# Edits to a minibinder against a universal stress protein

The target was a universal stress protein from Oceanospirillaceae, or possibly one domain of it. The site was a largely helical surface on which aliphatic side chains lay among histidines and glutamates, with loops at its edge. All structures and binding effects described here were predicted by computation, and none was measured in a laboratory.

Target sequence: MVPEIKTILYISDIEKGSRPAFRSAVSLATAHQARIVFLHVVEPLHTNAVNIVRNIIGRDELHALHQEGLEHIKATMRERIDRFWKEESLPDGQPLSPANLDYRVHEGIVWEEVQDTVEEVSADLIVMGCRRHHKLNTLGSIAHSILNHSHIPVHIVPL

Starting binder, 63 residues: MKDLDEMLKDEDKAEEYFEAAVEGKNLEEVIKELYKKSKKHKKKYYLALFLFIYFLSRKLPKQ

Folding the sequences together gives this model.
Amino acid sequence: MVPEIKTILYISDIEKGSRPAFRSAVSLATAHQARIVFLHVVEPLHTNAVNIVRNIIGRDELHALHQEGLEHIKATMRERIDRFWKEESLPDGQPLSPANLDYRVHEGIVWEEVQDTVEEVSADLIVMGCRRHHKLNTLGSIAHSILNHSHIPVHIVPL
Amino acid sequence: MKDLDEMLKDEDKAEEYFEAAVEGKNLEEVIKELYKKSKKHKKKYYLALFLFIYFLSRKLPKQ
């Protein structure tokens, strides 16, 4: 039985260097007439960092800071996705359709949020970039965790 | 703070900025300074403090 690819989950960091991964997702979506769901995951604040800051500024101020900060990140990611969408063209010169764009920003553990989103949108394929010699200091750590937990194919684009 | 504006626009610059800010310094002092500036000057220092907390979250287990 040949599997169908109808929904592609693109794991986005929305950086300029990640455009080859996005272009791969678009190319695959075009070839399969699939929709793309963008997912950006904001990792949670580590308990140790929370404790340090809470001791300095207090619980209520930390809560307010966290809420405002998340809203800022979400707004920033939406703006970057919209700009990224506007600047990219299909290989045949046809612009990407906004009606096919579904994007999500979630706070949580990356592999967990990815798996939850795969089930929620019934994704058939994950597309993501993987940096080998960049500032994250661990080549493929996010890709490694997604691969270890994924039950669907993962298309990894070297960046 | 010129480096602050650059840091808020570029995630790669943010990591470099915060790596330098914590090296050889008291983390409590950095947090207090950003918080104090956020009360006096601009909301951008409040957002910078939030981003610093996220940076710390990614680095603290390594100690």

The starting binder met the target mainly through its third and fourth helices. Each mutant was compared with the parent, meaning the best design up to that point. All edits were made in the binder.

## 1. F50W, Y54R and P61N

Once F50W, Y54R and P61N were introduced in helix 4, predicted binding became much tighter. W50 kept the old phenylalanine's contacts with target L65, G69 and I73, and its indole hydrogen-bonded to target H66. R54 traded the tyrosine's contact with target V42 and L45 for a hydrogen bond to the backbone of target E43. N61, like the proline, only grazed target H46. The new hydrogen bonds may have helped, but no edit was tested alone. All three were carried forward.

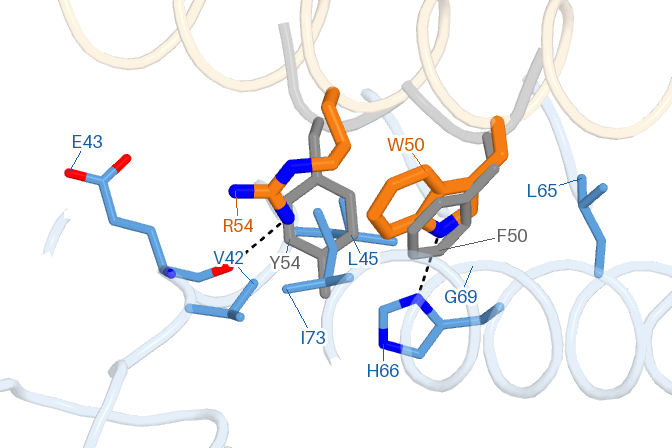
F50W and Y54R near target V42, E43, L45, L65, H66, G69 and I73, with old side chains gray, new ones orange and target residues blue. The close-ups each come from a single predicted structure, whose polar contacts are dashed; the text follows the consensus of the predictions, so the two can differ.

## 2. Y46F and F55Y

Against the target, the Y46F/F55Y form was predicted to perform better than the parent. Without its hydroxyl, binder residue 46 lost its hydrogen bond to target E61 and lay against target A64, L65 and E68. Residue 55 made no lasting target contact in either form, and W50 lost its bond to target H66. A better nonpolar fit at 46 was possible, though the contacts did not settle the cause. This mutant became the parent.

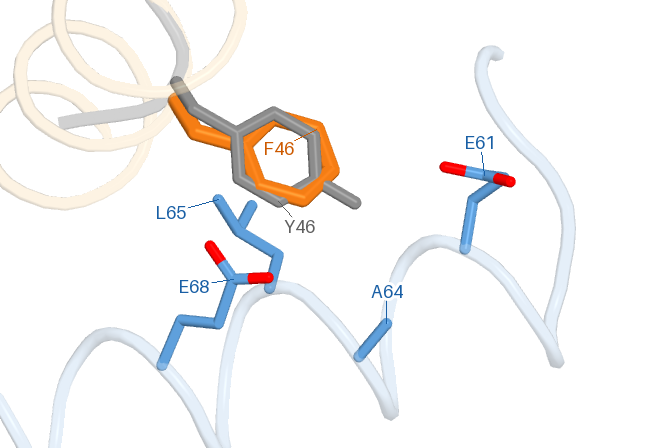
Y46F beside target E61, A64, L65 and E68.

## 3. D10P

The D10P mutant was expected to bind far less tightly than the parent. Neither residue at this loop position held a steady contact, but neighbouring binder E11 lost its hydrogen bond and packing with target H72. Proline restricts the backbone and may have reshaped the loop. The edit was dropped.

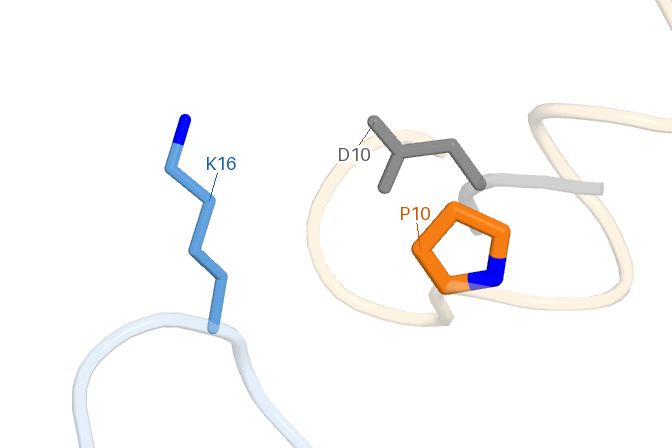
D10P with target K16.

## 4. L49M and L60Q

The L49M/L60Q mutant looked like a worse binder in the prediction and was discarded. M49 kept target L65 and also reached target I57. Q60 hydrogen-bonded to target H46 but gave up the leucine's contact with target A49, and binder E11 lost target H72. A polar amide may have been a poor substitute for leucine beside the target's alanine.

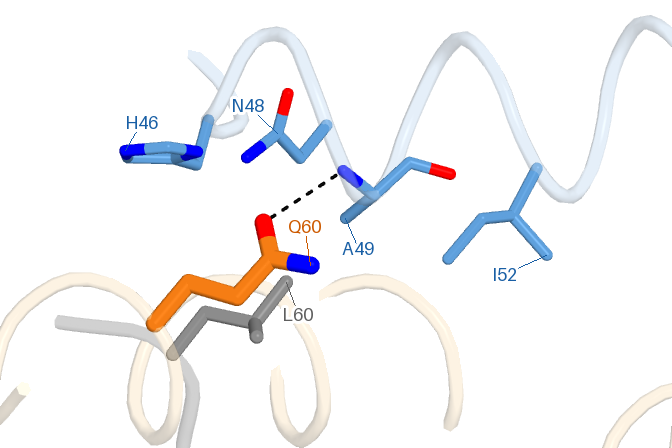
L60Q near target H46, N48, A49 and I52.

## 5. L56I, S57Y and L60F

With L56I, S57Y and L60F, predicted recognition of the target deteriorated sharply. I56 gained firmer contact with target A49. However, Y57 lacked the serine's hydrogen bond to the backbone of target H46, and F60 lost the leucine's hold on target H46, N48 and A49. Two new rings may have crowded this end of helix 4 away from the target loop. The parent was retained.

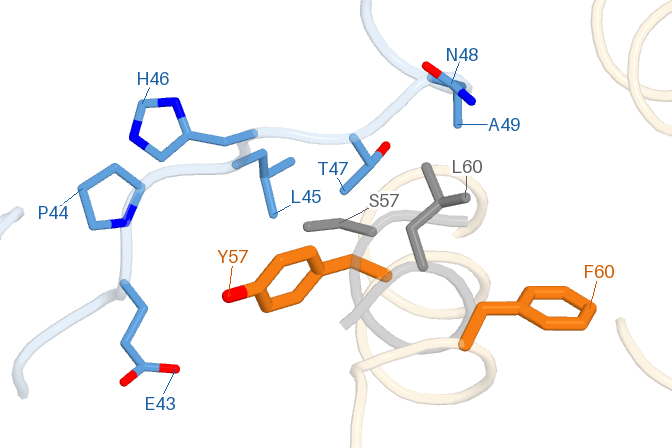
S57Y and L60F along target residues E43 to A49.

## 6. R54W

Once R54W was introduced, the design became a much weaker binder in the model. The parent's arginine rested against target L45, whereas tryptophan covered target V42, E43 and L45. Meanwhile binder E11 left target H72 and approached the like-charged target E15. A rigid ring at 54 may have shifted the whole binder, so added local contact brought no net gain. R54 was kept.

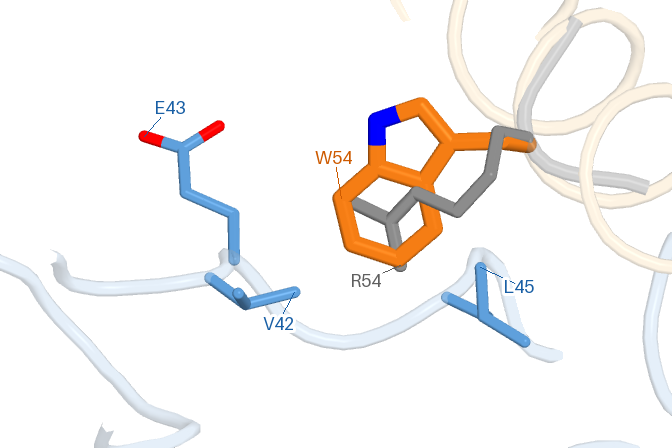
R54W beside target V42, E43 and L45.

## 7. K42R, L49R and R54D

The K42R/L49R/R54D form was computed to perform worse than the parent and was set aside. R42 and R49 both formed salt bridges with target E61, and R49 still touched target L65. However, the short D54 scarcely reached target L45, and binder W50 lost target L65. The new charge pairs apparently did not repay the lost packing.

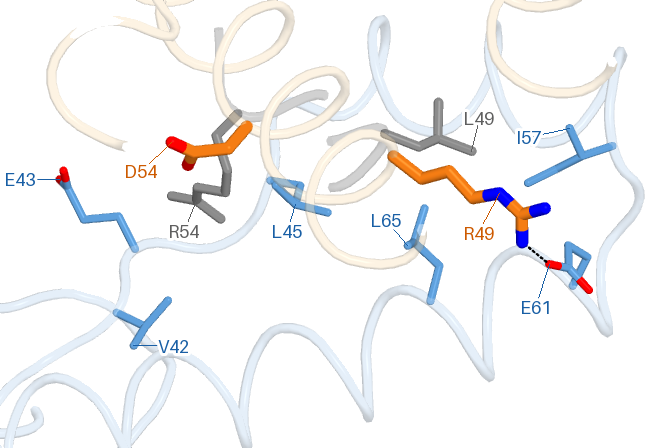
L49R and R54D with target V42, E43, L45, I57, E61 and L65.

## 8. E28H, F46Y and L49I

The E28H/F46Y/L49I mutant was expected to bind about as well as the parent. H28 and I49 preserved the contacts with target I56 and L65, respectively. Y46 recovered its hydrogen bond to target E61 but lost target A64 and E68. Either ring therefore seemed acceptable at 46, although the other edits could have masked a difference. The parent was unchanged.

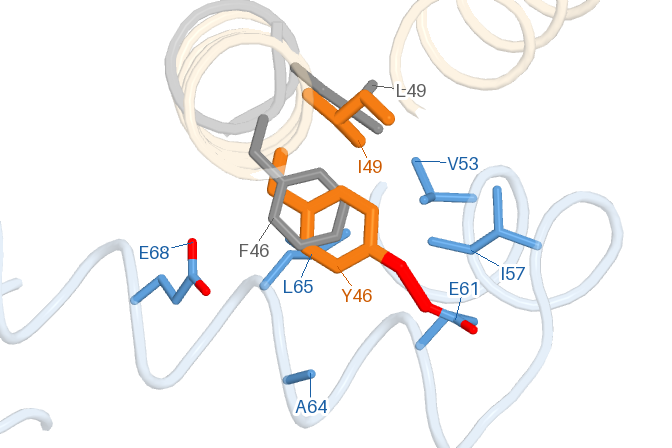
F46Y and L49I near target V53, I57, E61, A64, L65 and E68.

## 9. Y35K, F46S and W50F

In the model, the Y35K/F46S/W50F mutant looked far worse than the parent. K35 lost the tyrosine's contacts with target I57 and E61, and S46 merely brushed target L65 and E68. F50 still covered much the same patch as the tryptophan. Removing the rings at 35 and 46 was thus the likelier cause, and none of the edits was kept.

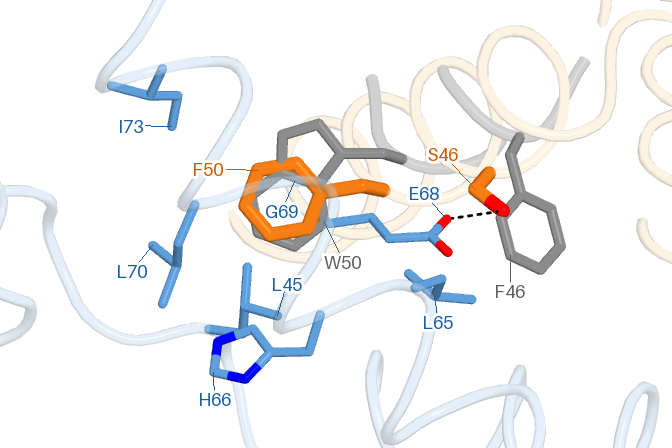
W50F and F46S with target L45, L65, H66, E68, G69, L70 and I73.

## 10. Y35F, L47F and L60F

When Y35F, L47F and L60F were made, predicted recognition declined. F35 kept the tyrosine's partners, F47 added target G69 to its contact with target H72, and F60 added target I52. Binder E11 lost target H72, possibly displaced by the larger F47, but the contacts otherwise offered little explanation. The mutant was discarded.

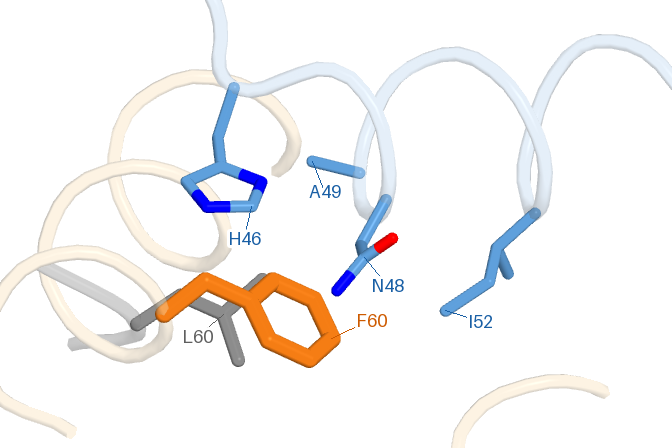
L60F beside target H46, N48, A49 and I52.

## 11. I31L, K32L and L56F

Once I31L, K32L and L56F were introduced, modelled binding was neither tighter nor weaker. L31 and L32 stayed against target I56, and L31 added target V53. F56 spread over target A49, I52 and V53, where leucine had only skimmed A49. Binder S57 and L60 lost packing with target H46, which may have offset these gains. The parent stood.

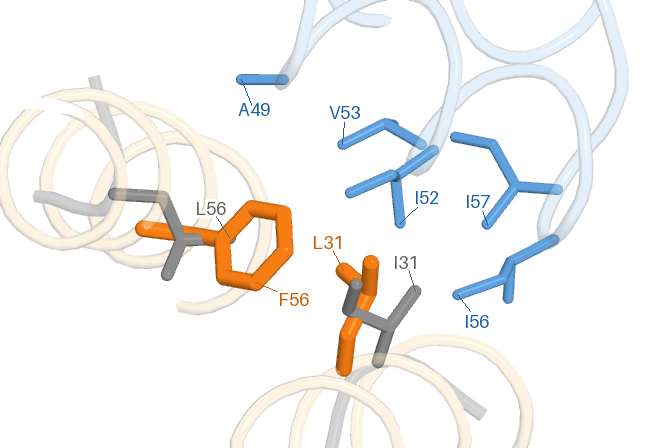
I31L and L56F near target A49, I52, V53, I56 and I57.

## 12. I53L

Against the target, the I53L form was predicted to outperform the parent. The leucine, in the middle of helix 4, kept target L45 and V53 and exchanged target L65 for A49. Binder I31 also gained target V53, and binder L49 gained target I57. Moving the branch point away from the backbone probably seated the helix better on this aliphatic patch, and leucine also favors helices more than isoleucine does. I53L was carried forward.

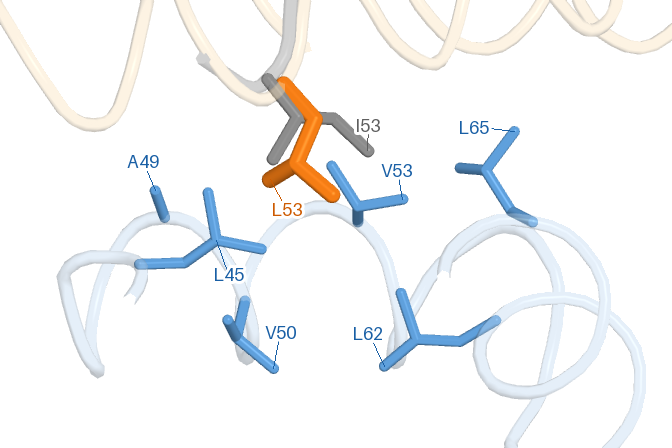
I53L among target L45, A49, V50, V53, L62 and L65.

## 13. D12E, K32V and L53F

The D12E/K32V/L53F mutant was expected to bind less tightly than the new parent. E12 lost the aspartate's salt bridge with target K16, V32 hardly reached target I56, and binder E11 lost target H72. F53 extended to target V50, L62 and L65, so it either overfilled the patch or failed to offset the losses. The edits were dropped.

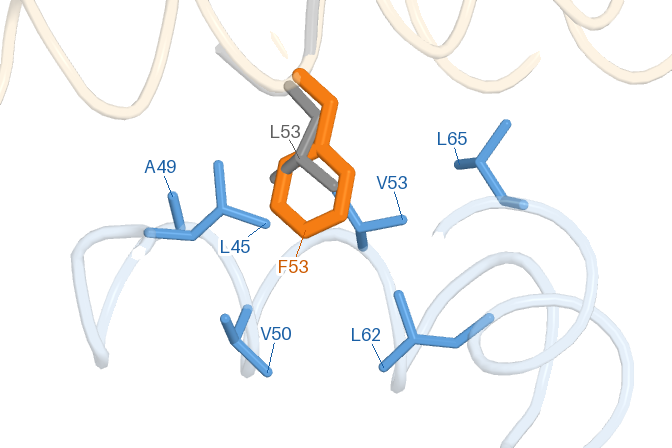
L53F among target L45, A49, V50, V53, L62 and L65.

## 14. E11Q and K32W

The E11Q/K32W mutant appeared to be a worse binder in the prediction. W32 touched target I56 as the lysine had. Q11 lost the glutamate's hydrogen bond and packing with target H72 and only grazed target E15. This suggested that the carboxylate mattered, and a new salt bridge from binder K39 to target E61 did not compensate. Neither edit was kept.

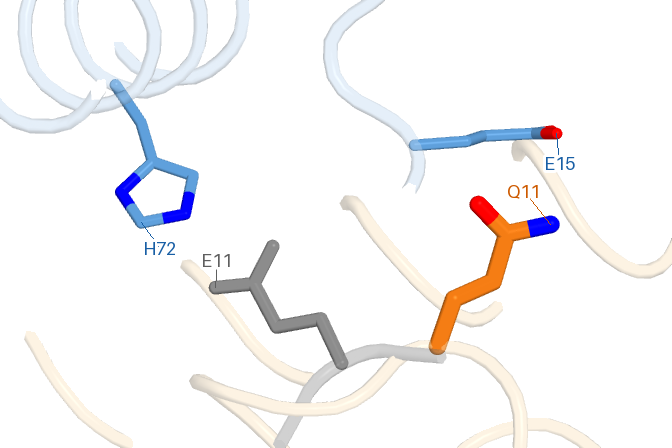
E11Q with target E15 and H72.

## 15. Y35F and L49K

With Y35F and L49K, computed recognition deteriorated. F35 shifted from target E61 toward target V53 and L65 while keeping I57. K49 retained target L65 but lost target I57, and binder E11 lost target H72. As with arginine earlier, a charge at 49 may have suited these aliphatic neighbours poorly. The parent was retained.

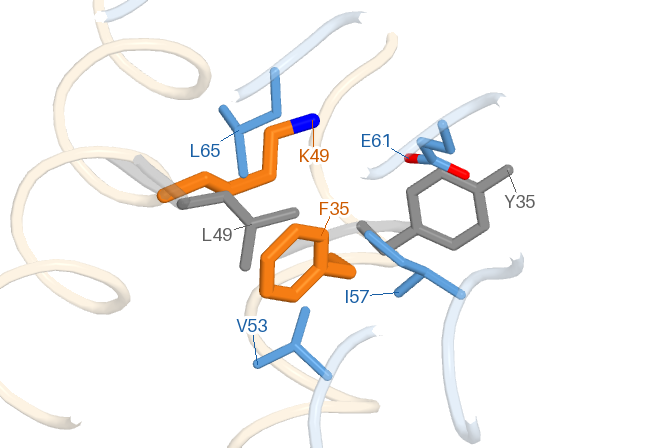
Y35F and L49K near target V53, I57, E61 and L65.

## 16. L47S, L56W and S57H

Once L47S, L56W and S57H were introduced, predicted binding became far weaker. The mutant could not be placed reliably on the target, so its contacts were unknown. In the parent, L47 had rested on target H72 and S57 had bonded to the backbone of target H46. Shrinking the first while enlarging both 56 and 57 plausibly spoiled the fit. The mutant was discarded.

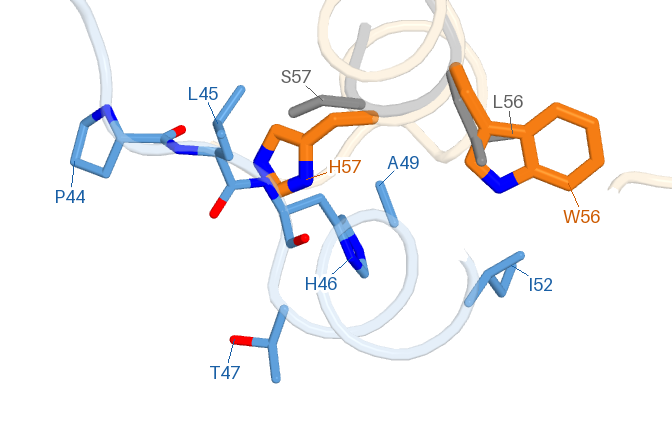
S57H and L56W, with the mutant laid onto the parent's pose, near target P44, L45, H46, T47, A49 and I52.

## 17. E28A, F46T and S57L

The E28A/F46T/S57L form was predicted to perform far worse than the parent and was also discarded. Its position on the target was again uncertain. The edits shortened a side chain that had touched target I56, removed the ring over target L65 and eliminated the hydroxyl at 57. Every replacement of S57 accompanied a large predicted loss, although none was tested alone.

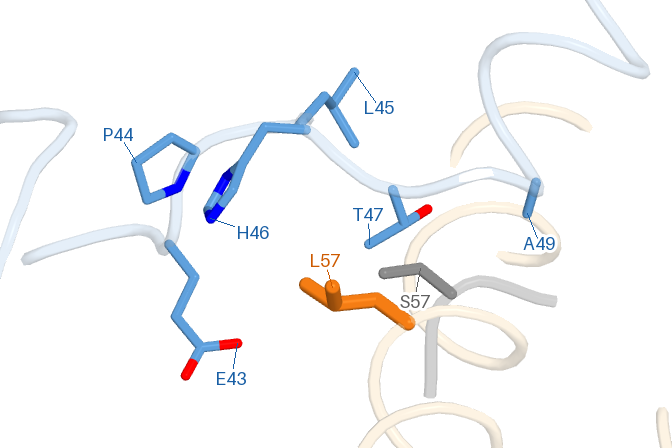
S57L near target E43, P44, L45, H46, T47 and A49.

## 18. E11R and L47Q

The E11R/L47Q mutant was expected to bind much less tightly than the parent. R11 abandoned target H72 for a salt bridge with target E15, while Q47 kept the leucine's contact with H72 and added a hydrogen bond. These new polar links apparently could not replace the glutamate and leucine around that histidine. The parent remained.

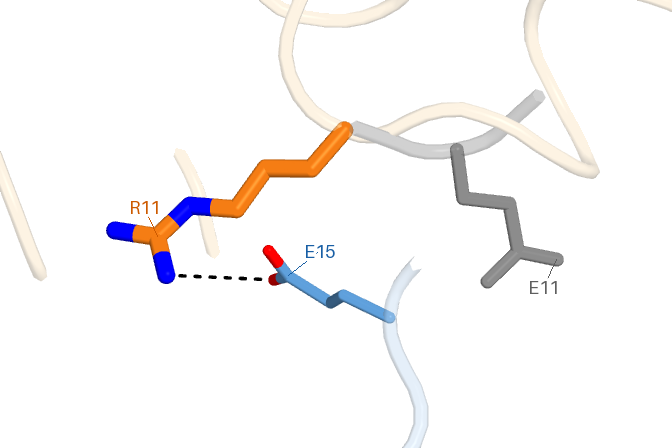
E11R with target E15, with the parent laid onto the mutant's pose.

## 19. W50V and L56W

The W50V/L56W mutant looked like a far worse binder in the model and was dropped. V50 touched only target L65 and E68, whereas the tryptophan had spanned target L45, L65, H66, G69 and I73. W56 gained target A49, I52 and V53, but binder L53 lost target A49 and V53. Valine probably left a gap over the target's glycine, and W56 may have displaced L53.

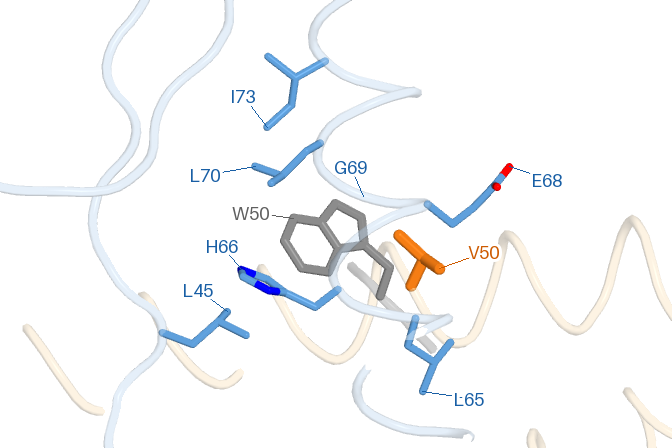
W50V with target L45, L65, H66, E68, G69, L70 and I73.

## What the predictions favored

The best design was mutant 12, which carried Y46F, W50 in place of F50, I53L, Y54R, F55Y and P61N. It was predicted to bind far better than the starting binder, and its interface was modelled with confidence.

Final sequence: MKDLDEMLKDEDKAEEYFEAAVEGKNLEEVIKELYKKSKKHKKKYFLALWLFLRYLSRKLNKQ

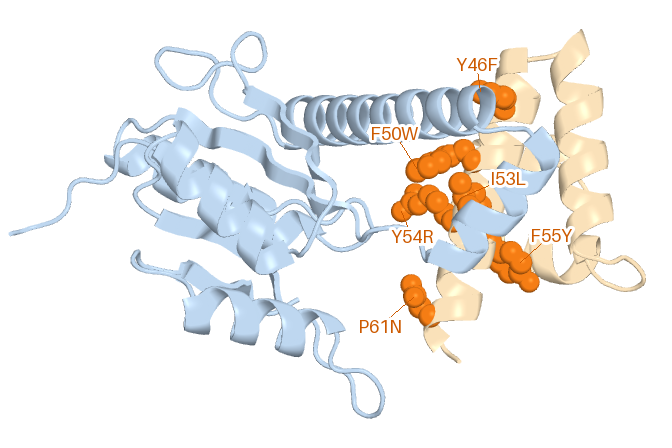
The final complex, with the target pale blue, the binder pale orange and side chains that differ from the start as orange spheres.

The predictions favored a nonpolar core on binder helix 4: a large aromatic at 50 over target G69, a ring at 46 over target L65, an uncharged aliphatic residue at 49, and leucine at 53 against target L45, A49 and V53. On helix 3, binder I31 and Y35 covered target I56 and I57. Around this core, the favored residues were a small serine at 57 for the backbone of target H46, leucine at 60, and arginine rather than tryptophan at 54. At the other edge, binder L47 and E11 met target H72, while binder D10 and D12 paired with target K16.

Only D10P, I53L and R54W were tested singly, so the other preferences were less certain. On this evidence, the changes to avoid were proline at 10, loss of the acid at 11, small residues at 46 or 50, bulky rings at 54, 57 or 60, and salt bridges gained at the expense of packing.